This site asks a binder to satisfy several kinds of chemistry at once. Aromatic rings and a histidine offer flat surfaces for packing, but they sit among acidic and basic side chains and exposed backbone polar groups. A binder must cover the rings without leaving charges unpaired or facing their own kind. The target is a HEPN domain-containing protein from Chloroflexota, and the binder is an 87-residue minibinder. The structures and the binding outcomes below all come from computation, not from experiment, and should be read as predictions.

Target sequence: MTDPETQTEKHTRLARQLLDDAKHEIAAGDLVQGSEKLWGATSQALMAYCASRGIPHSKYANRRHAAFQLAEQMGNPFIRATFGVAESCHSNFYNDWMEQEHLDGYLPDIEALVNIVLDARAEQ
Starting binder sequence: SRLKRLMLLAEVILAFFREVGDDDDYFLIQIVVPRIRNGDERGYNALARVVKRSEEETRKMREYIEKNGSAEQRRLFDAFVEEVRRQ

Backbone model:
């Protein structure tokens, strides 16, 4: 019997699963589901990062703050800009305005952001 | 009427997000009310996506509505979830 999954491990697993699901959904043309899962992957990655540091992560403002703080700490404005793309993907869940061309371009950027955040999560 | 039913449903779902759910959903989902009021099907479609998004979230909504909603809102929510799952 293995030990219970930590919050950091749970959010890391969910982030990776959501990103993979988003890739399949976008490729299949399920753009609303795919875009929401790009946001979900970003959110879960930030929650994993926050959990690894004992920082609150249950609210949107916590996750936004973590993203902006990481962008500043790493001197990497891509992080803040791409978090904005993830936010736009979330708005697409309610407004259904994004097209295939949008998501084909956003997917690699969101994947890079998720990887950056998860790498930072692992640095203790 | 359909409008009245959708408005009652939207009211209790918005209350769920305001009090229990994720706060970024609460701000975004508020667009649903004017869409429903104006007969814009995007309002219905957004509510349908919300209740289909996550079984865990739907369960939490049902629990919230059981404790805080009217009997009519509970009936409408259950019927709506069943309707959406058939689509």

The starting binder, the first template, reached the target through a loop and two helices. In the loop, binder Asp22 formed a salt bridge with target Arg63. On helix 2, Asp24 hydrogen-bonded to target Trp39 and His90, Asp25 to Tyr94, and Arg35 to Asn95 and the backbone of Tyr94, while Leu28 packed against His90, Ser91 and Tyr94. On helix 3, Arg49 lay on target Val32 and Phe93 and hydrogen-bonded to the backbone of Phe93 and Tyr94, and Arg53 paired with Glu36.

## Mutant 1: L28M + R35K

Both changes lay on helix 2. The mutant was more likely to bind, by the model, and became the template. Met28 kept its packing on target His90 and Tyr94 but lost Ser91. Lys35 held the hydrogen bond to Asn95 and gave up the one to the backbone of Tyr94. Elsewhere, binder Phe27 now packed on Tyr60, and the backbone of Asp24 hydrogen-bonded to His90. These gains may have outweighed the losses, but the two changes cannot be separated.

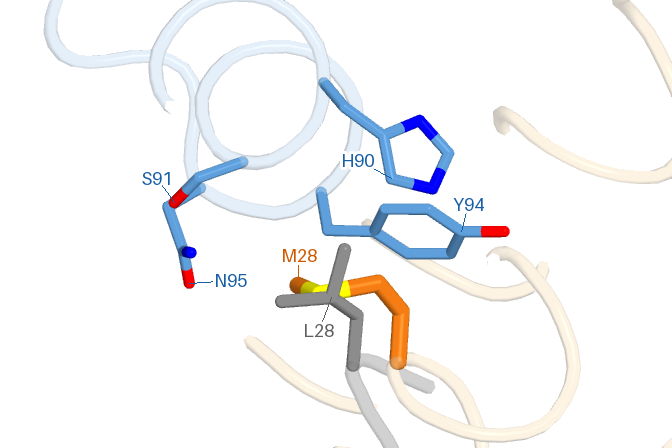
L28M beside target His90, Ser91, Tyr94 and Asn95, with the old side chain in gray, the new one in orange and the target's residues in blue. Dashes in these pictures mark polar contacts in a single prediction; the discussion ignores those that don't recur across predictions.

## Mutant 2: M28N + K35R

The same two helix 2 positions changed again, with residue 35 returning to arginine. By the model, this mutant was more likely to bind than the template, and it replaced it. Asn28 packed only on target Tyr94, where Met28 had also touched His90. Arg35 kept Asn95 and regained the hydrogen bond to the backbone of Tyr94. In the loop, Asp22 took over from Asp23 the packing on Lys59 and Tyr60 and the hydrogen bond to the backbone of Tyr60. Arginine's extra hydrogen-bonding capacity is a plausible contributor, though the share due to Asn28 is unknown.

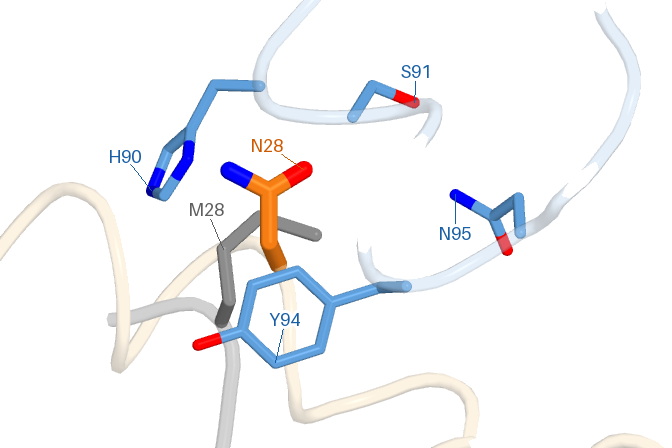
M28N beside target His90, Ser91, Tyr94 and Asn95.

## Mutant 3: D22W + I31L

One change fell in the loop and the other on helix 2. The mutant was less likely to bind, by the model, so the template stayed. Asp22 had packed on target Lys59 and Tyr60, hydrogen-bonded to the backbone of Tyr60 and paired with Arg63; Trp22 made only slight contact with Ser58. Residue 31 had little contact before and none that lasted after. Tryptophan carries no charge to answer Arg63, which probably counted against it, even though binder Val32 gained packing on Tyr94.

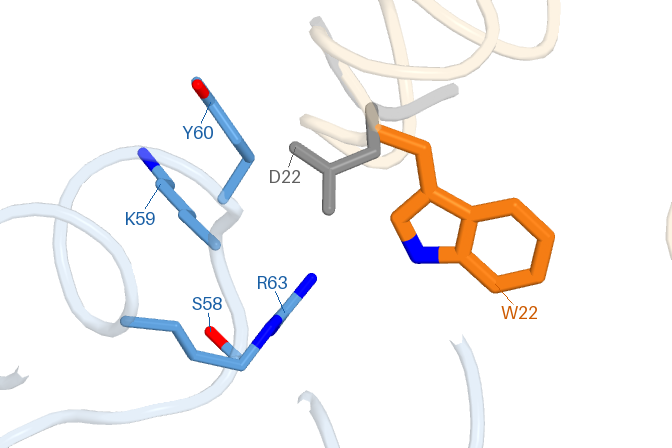
D22W beside target Ser58, Lys59, Tyr60 and Arg63.

## Mutant 4: L8E + G21A + K52L

These changes were spread over helix 1, the loop and helix 3. By the model, the mutant was much less likely to bind, and the template was kept. Residues 8 and 52 had no steady contact with the target in either version, and residue 21 only grazed Lys59 in both. Asp22, itself unchanged, lost its packing on Lys59 and Tyr60. The direct contacts of the changed residues do not explain so large a drop. One possibility is that a charge at position 8 disturbed the binder's own packing.

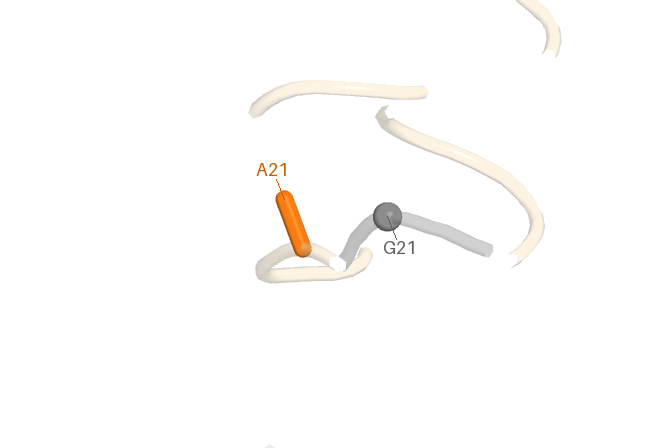
G21A in the binder's loop, with no target residue close enough to be drawn.

## Mutant 5: D22S + D25E + R49I

Here the loop, helix 2 and helix 3 each changed once. The mutant was much less likely to bind, by the model, and the template stood. In the template, Asp22 paired with target Arg63, Asp25 hydrogen-bonded to His90 and Tyr94, and Arg49 packed on Val32 and Phe93 while hydrogen-bonding to the backbone of Phe93 and Tyr94. The mutant's placement on the target was too uncertain for new contacts to be described. Serine and isoleucine both remove charge, and isoleucine cannot make arginine's side-chain hydrogen bonds; either loss may have mattered.

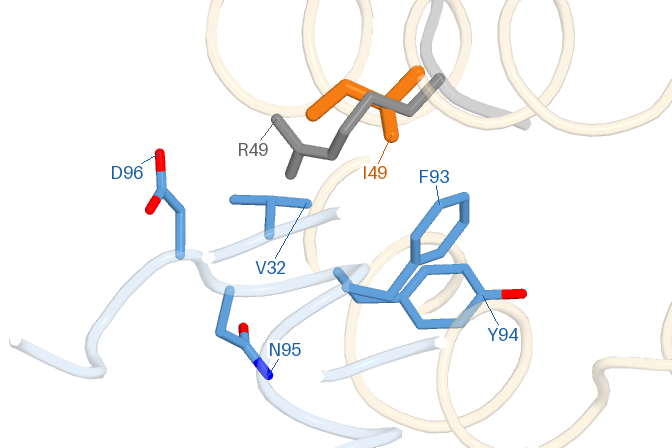
R49I laid onto the earlier design's pose, beside target Val32, Phe93, Tyr94, Asn95 and Asp96.

## Mutant 6: D24M + R35L + R42M

Two changes were on helix 2 and one on helix 3. By the model, binding became much less likely, and the template was retained. Asp24 had hydrogen-bonded to target Trp39 and His90 and packed on Trp39, Tyr60 and His90. Met24 still packed on Tyr60 and His90, and now on Glu87, but both hydrogen bonds were gone. Leu35 lost Arg35's contacts with Tyr94 and Asn95, while Met42 only brushed Asn95. The likeliest reason is that greasy side chains left polar partners unsatisfied.

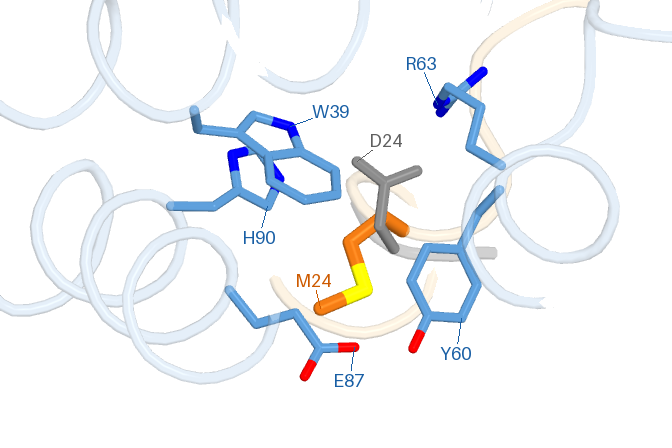
D24M beside target Trp39, Tyr60, Arg63, Glu87 and His90.

## Mutant 7: D22P + R35E

A loop change was joined to one on helix 2. This mutant was much less likely to bind, by the model, and did not displace the template. Asp22 had provided the salt bridge with target Arg63 and the hydrogen bond to the backbone of Tyr60; Arg35 had hydrogen-bonded to Asn95 and the backbone of Tyr94. No reliable placement emerged for the mutant. Proline cannot replace the aspartate's charge, and glutamate reverses that of the arginine, so both ends of the site may have suffered.

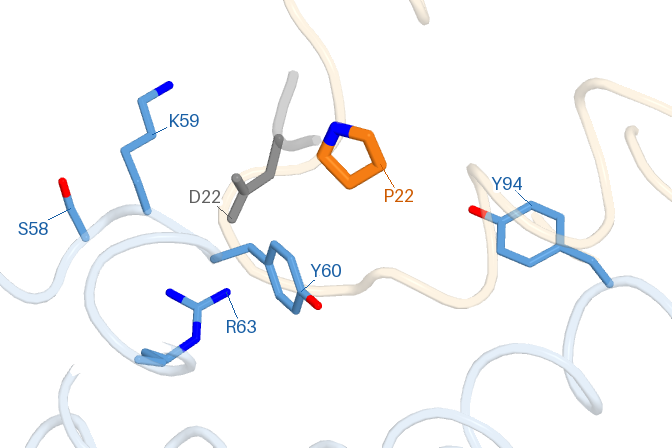
D22P laid onto the earlier design's pose, beside target Ser58, Lys59, Tyr60, Arg63 and Tyr94.

## Mutant 8: D24Y + D25L

Two neighboring aspartates at the start of helix 2 were replaced. The mutant was much less likely to bind, by the model, and the template remained in place. Asp24 had served Trp39 and His90 on the target, and Asp25 had hydrogen-bonded to His90 and Tyr94. The model gave no trustworthy position for either new side chain. Losing two acids beside a histidine probably hurt, and tyrosine's bulk may have added to the trouble.

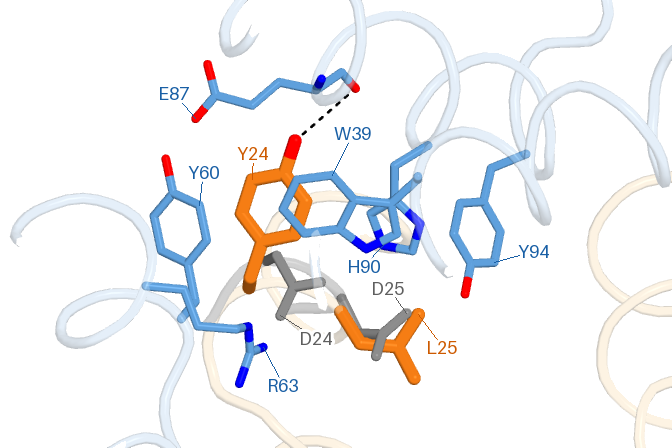
D24Y and D25L beside target Trp39, Tyr60, Arg63, Glu87, His90 and Tyr94.

## Mutant 9: A15S + I31P + I36V

One change was on helix 1 and two were on helix 2. By the model, the mutant was more likely to bind, and all three changes entered the template. Ser15 and Val36 had no steady target contact, like the residues they replaced, and Pro31 touched Asn95 as lightly as Ile31 had. Elsewhere, binder Val32 gained packing on Tyr94, while Arg35 lost its hydrogen bond to the backbone of Tyr94 but kept Asn95. These contacts do not clearly account for the improvement, and no single change can claim it.

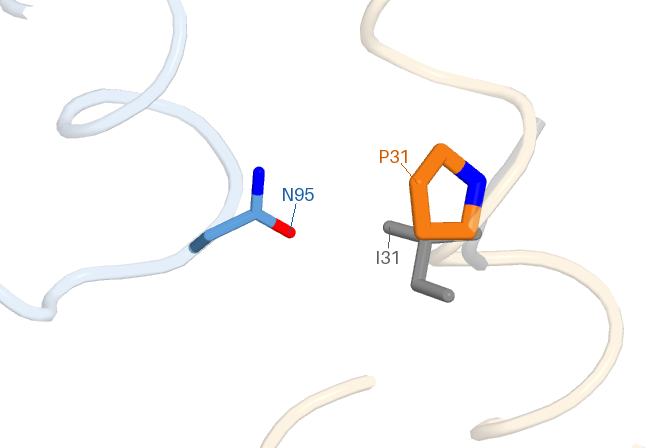
I31P beside target Asn95.

## Mutant 10: D22R + I29V + A46V

The loop, helix 2 and helix 3 were each altered. The mutant was much less likely to bind, by the model, and the template was unchanged. Asp22's salt bridge with target Arg63 gave way to Arg22 facing that same arginine. Val29 kept Ile29's packing on Tyr94, and Val46 turned a slight touch on Tyr94 into packing. Asp24 lost its contacts with Trp39, and Val32 lost Tyr94. Repulsion between like charges is the most direct explanation.

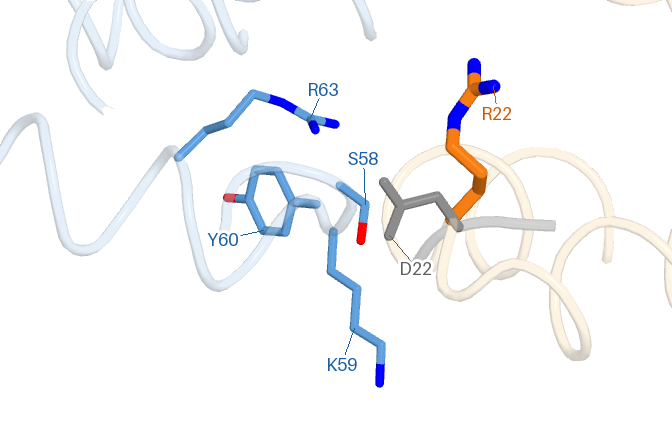
D22R beside target Ser58, Lys59, Tyr60 and Arg63.

## Mutant 11: V32I + R49N

Helix 2 and helix 3 each took one change. By the model, this mutant was less likely to bind, and the template held. Ile32 packed on target Tyr94 just as Val32 had. Asn49 still packed on Val32 and Phe93, but Arg49's hydrogen bonds to the backbone of Phe93 and Tyr94 were replaced by one from the binder's own backbone to Gln33. Asp22 lost its contacts with Lys59 and Tyr60, although Asp24 gained a salt bridge with Arg63. Asparagine is shorter and uncharged, which may be why it could not fully stand in for arginine.

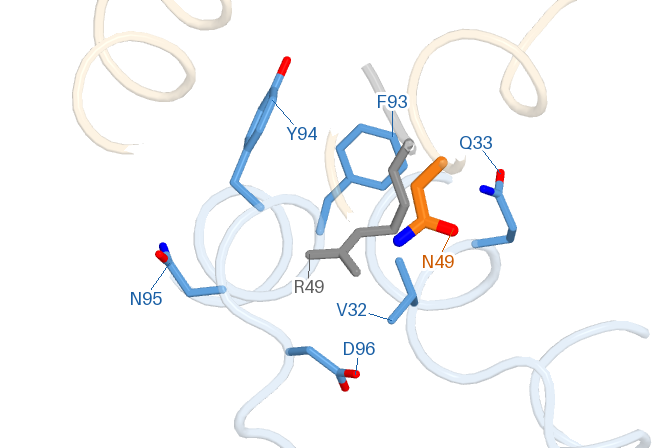
R49N beside target Val32, Gln33, Phe93, Tyr94, Asn95 and Asp96.

## Mutant 12: D22Q + P31T

The loop residue changed together with one on helix 2. The mutant was less likely to bind, by the model, and was not carried forward. Gln22 hydrogen-bonded to target Arg63 and to the backbone of Ser58 and Tyr60, but the salt bridge and the packing on Lys59 and Tyr60 were gone. Thr31 gained a hydrogen bond to Asn95. More hydrogen bonds did not bring a better prediction, perhaps because neutral glutamine cannot match aspartate's charge next to Arg63.

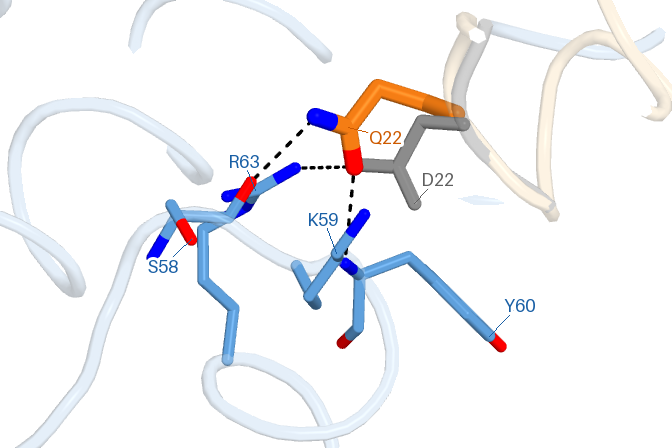
D22Q beside target Ser58, Lys59, Tyr60 and Arg63.

## Mutant 13: N28L + V36I

Both changes were on helix 2. This mutant was less likely to bind, by the model, leaving the template as before. Asn28 had packed on target Ser91 and Tyr94; Leu28 packed on both and on His90 as well. Residue 36 had no steady contact in either form. Meanwhile Asp24 lost its hydrogen bond to and packing on Trp39, and Val32 lost Tyr94. The added greasy contact may not have repaid those losses, though why they occurred is unclear.

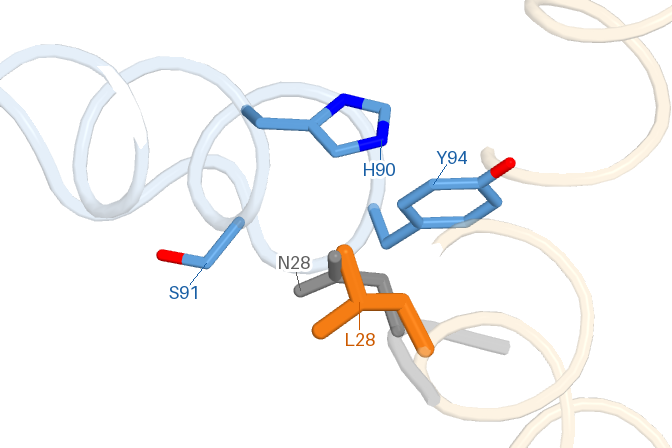
N28L beside target His90, Ser91 and Tyr94.

## Mutant 14: F17H + R35I

One change was on helix 1 and the other on helix 2. By the model, the mutant was much less likely to bind, and the template was kept. Phe17 had made only light contact with target Tyr94, whereas Arg35 had hydrogen-bonded to Asn95. The mutant could not be placed with confidence. Isoleucine has no side-chain group to hydrogen-bond with Asn95, a probable part of the loss.

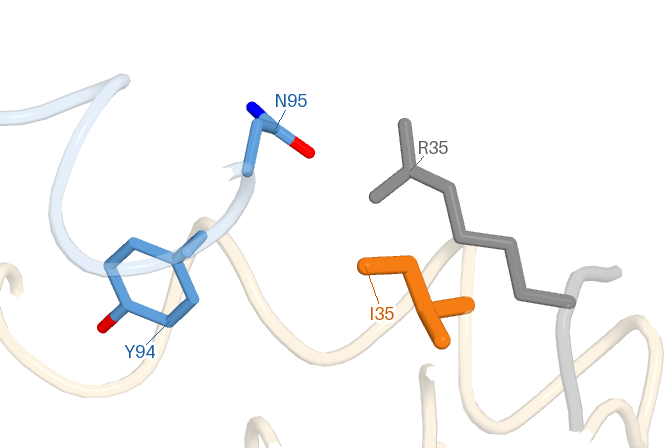
R35I laid onto the earlier design's pose, beside target Tyr94 and Asn95.

## Mutant 15: D25P + R49Q

Helix 2 and helix 3 were changed together. The mutant was much less likely to bind, by the model, so the template persisted. Asp25 had hydrogen-bonded to target His90 and Tyr94 and packed on Tyr94, despite lying near the like-charged Glu36. Arg49 had packed on Val32 and Phe93 and hydrogen-bonded to the backbone of Phe93 and Tyr94. No dependable pose replaced these contacts. Proline removes the acid and can strain a helix, while glutamine lacks arginine's charge; the two effects cannot be told apart.

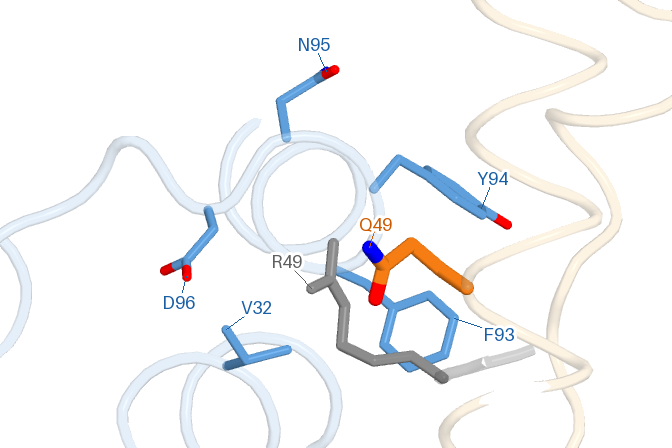
R49Q beside target Val32, Phe93, Tyr94, Asn95 and Asp96.

## Mutant 16: D25E + R49E

The same two positions changed, now both to glutamate. This mutant was much less likely to bind, by the model, and the template was not replaced. Asp25's hydrogen bonds to target His90 and Tyr94, and Arg49's contacts with Val32, Phe93 and Tyr94, had no confidently modelled successor. Glu25 kept the charge but added length, whereas Glu49 reversed the charge, which is the more drastic change chemically.

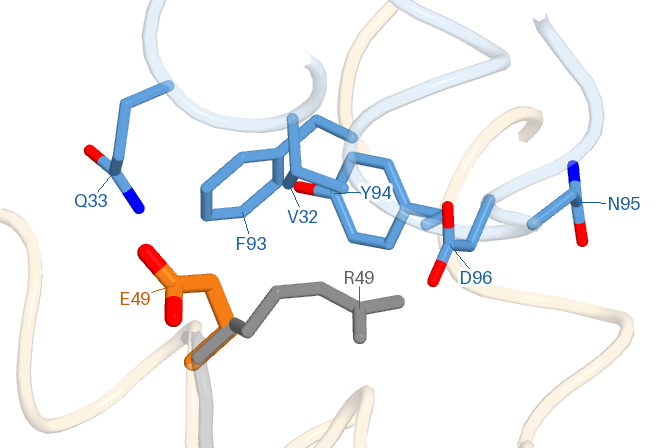
R49E laid onto the earlier design's pose, beside target Val32, Gln33, Phe93, Tyr94, Asn95 and Asp96.

## The best design and what this target wants

The best design was the template set by A15S + I31P + I36V, which also carried Asn28 and the original Arg35. By the model, it was far more likely to bind than the starting binder.

Final binder sequence: SRLKRLMLLAEVILSFFREVGDDDDYFNIQPVVPRVRNGDERGYNALARVVKRSEEETRKMREYIEKNGSAEQRRLFDAFVEEVRRQ

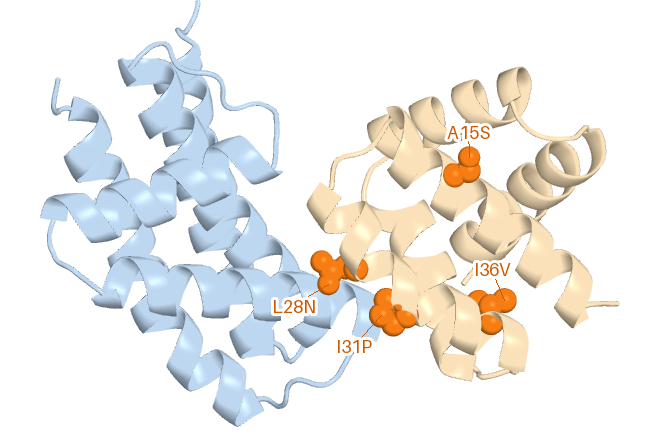
The whole final complex, with the target in pale blue, the binder in pale orange and the side chains that differ from the start as orange spheres.

The predictions favor an acid at binder position 22, facing target Arg63 and Tyr60. Tryptophan, serine, proline, arginine and glutamine all appeared in less likely mutants, always with other changes. They also favor aspartate at 24, near Trp39 and His90, and at 25, near His90 and Tyr94. Even glutamate at 25 appeared only in much less likely mutants, though position 49 changed each time.

Arginine is favored at 49, where its side chain can both pack on Val32 and Phe93 and hydrogen-bond to the backbone; isoleucine, asparagine, glutamine and glutamate all fared worse in combination. Position 35 seems to need a basic side chain that reaches Asn95. Lysine was tolerated in one improved mutant, while leucine, glutamate and isoleucine accompanied large losses. Arg53, paired with Glu36, was never varied, so its importance is inferred from contacts alone.

Around Tyr94, modest side chains at 28, 29 and 32 appear sufficient. Asparagine at 28 is favored over leucine, with some doubt because position 36 changed too. Proline at 31 came with an improvement that remains unexplained. What the predictions advise against is placing a positive charge beside Arg63, or trading the polar anchors for greasy bulk.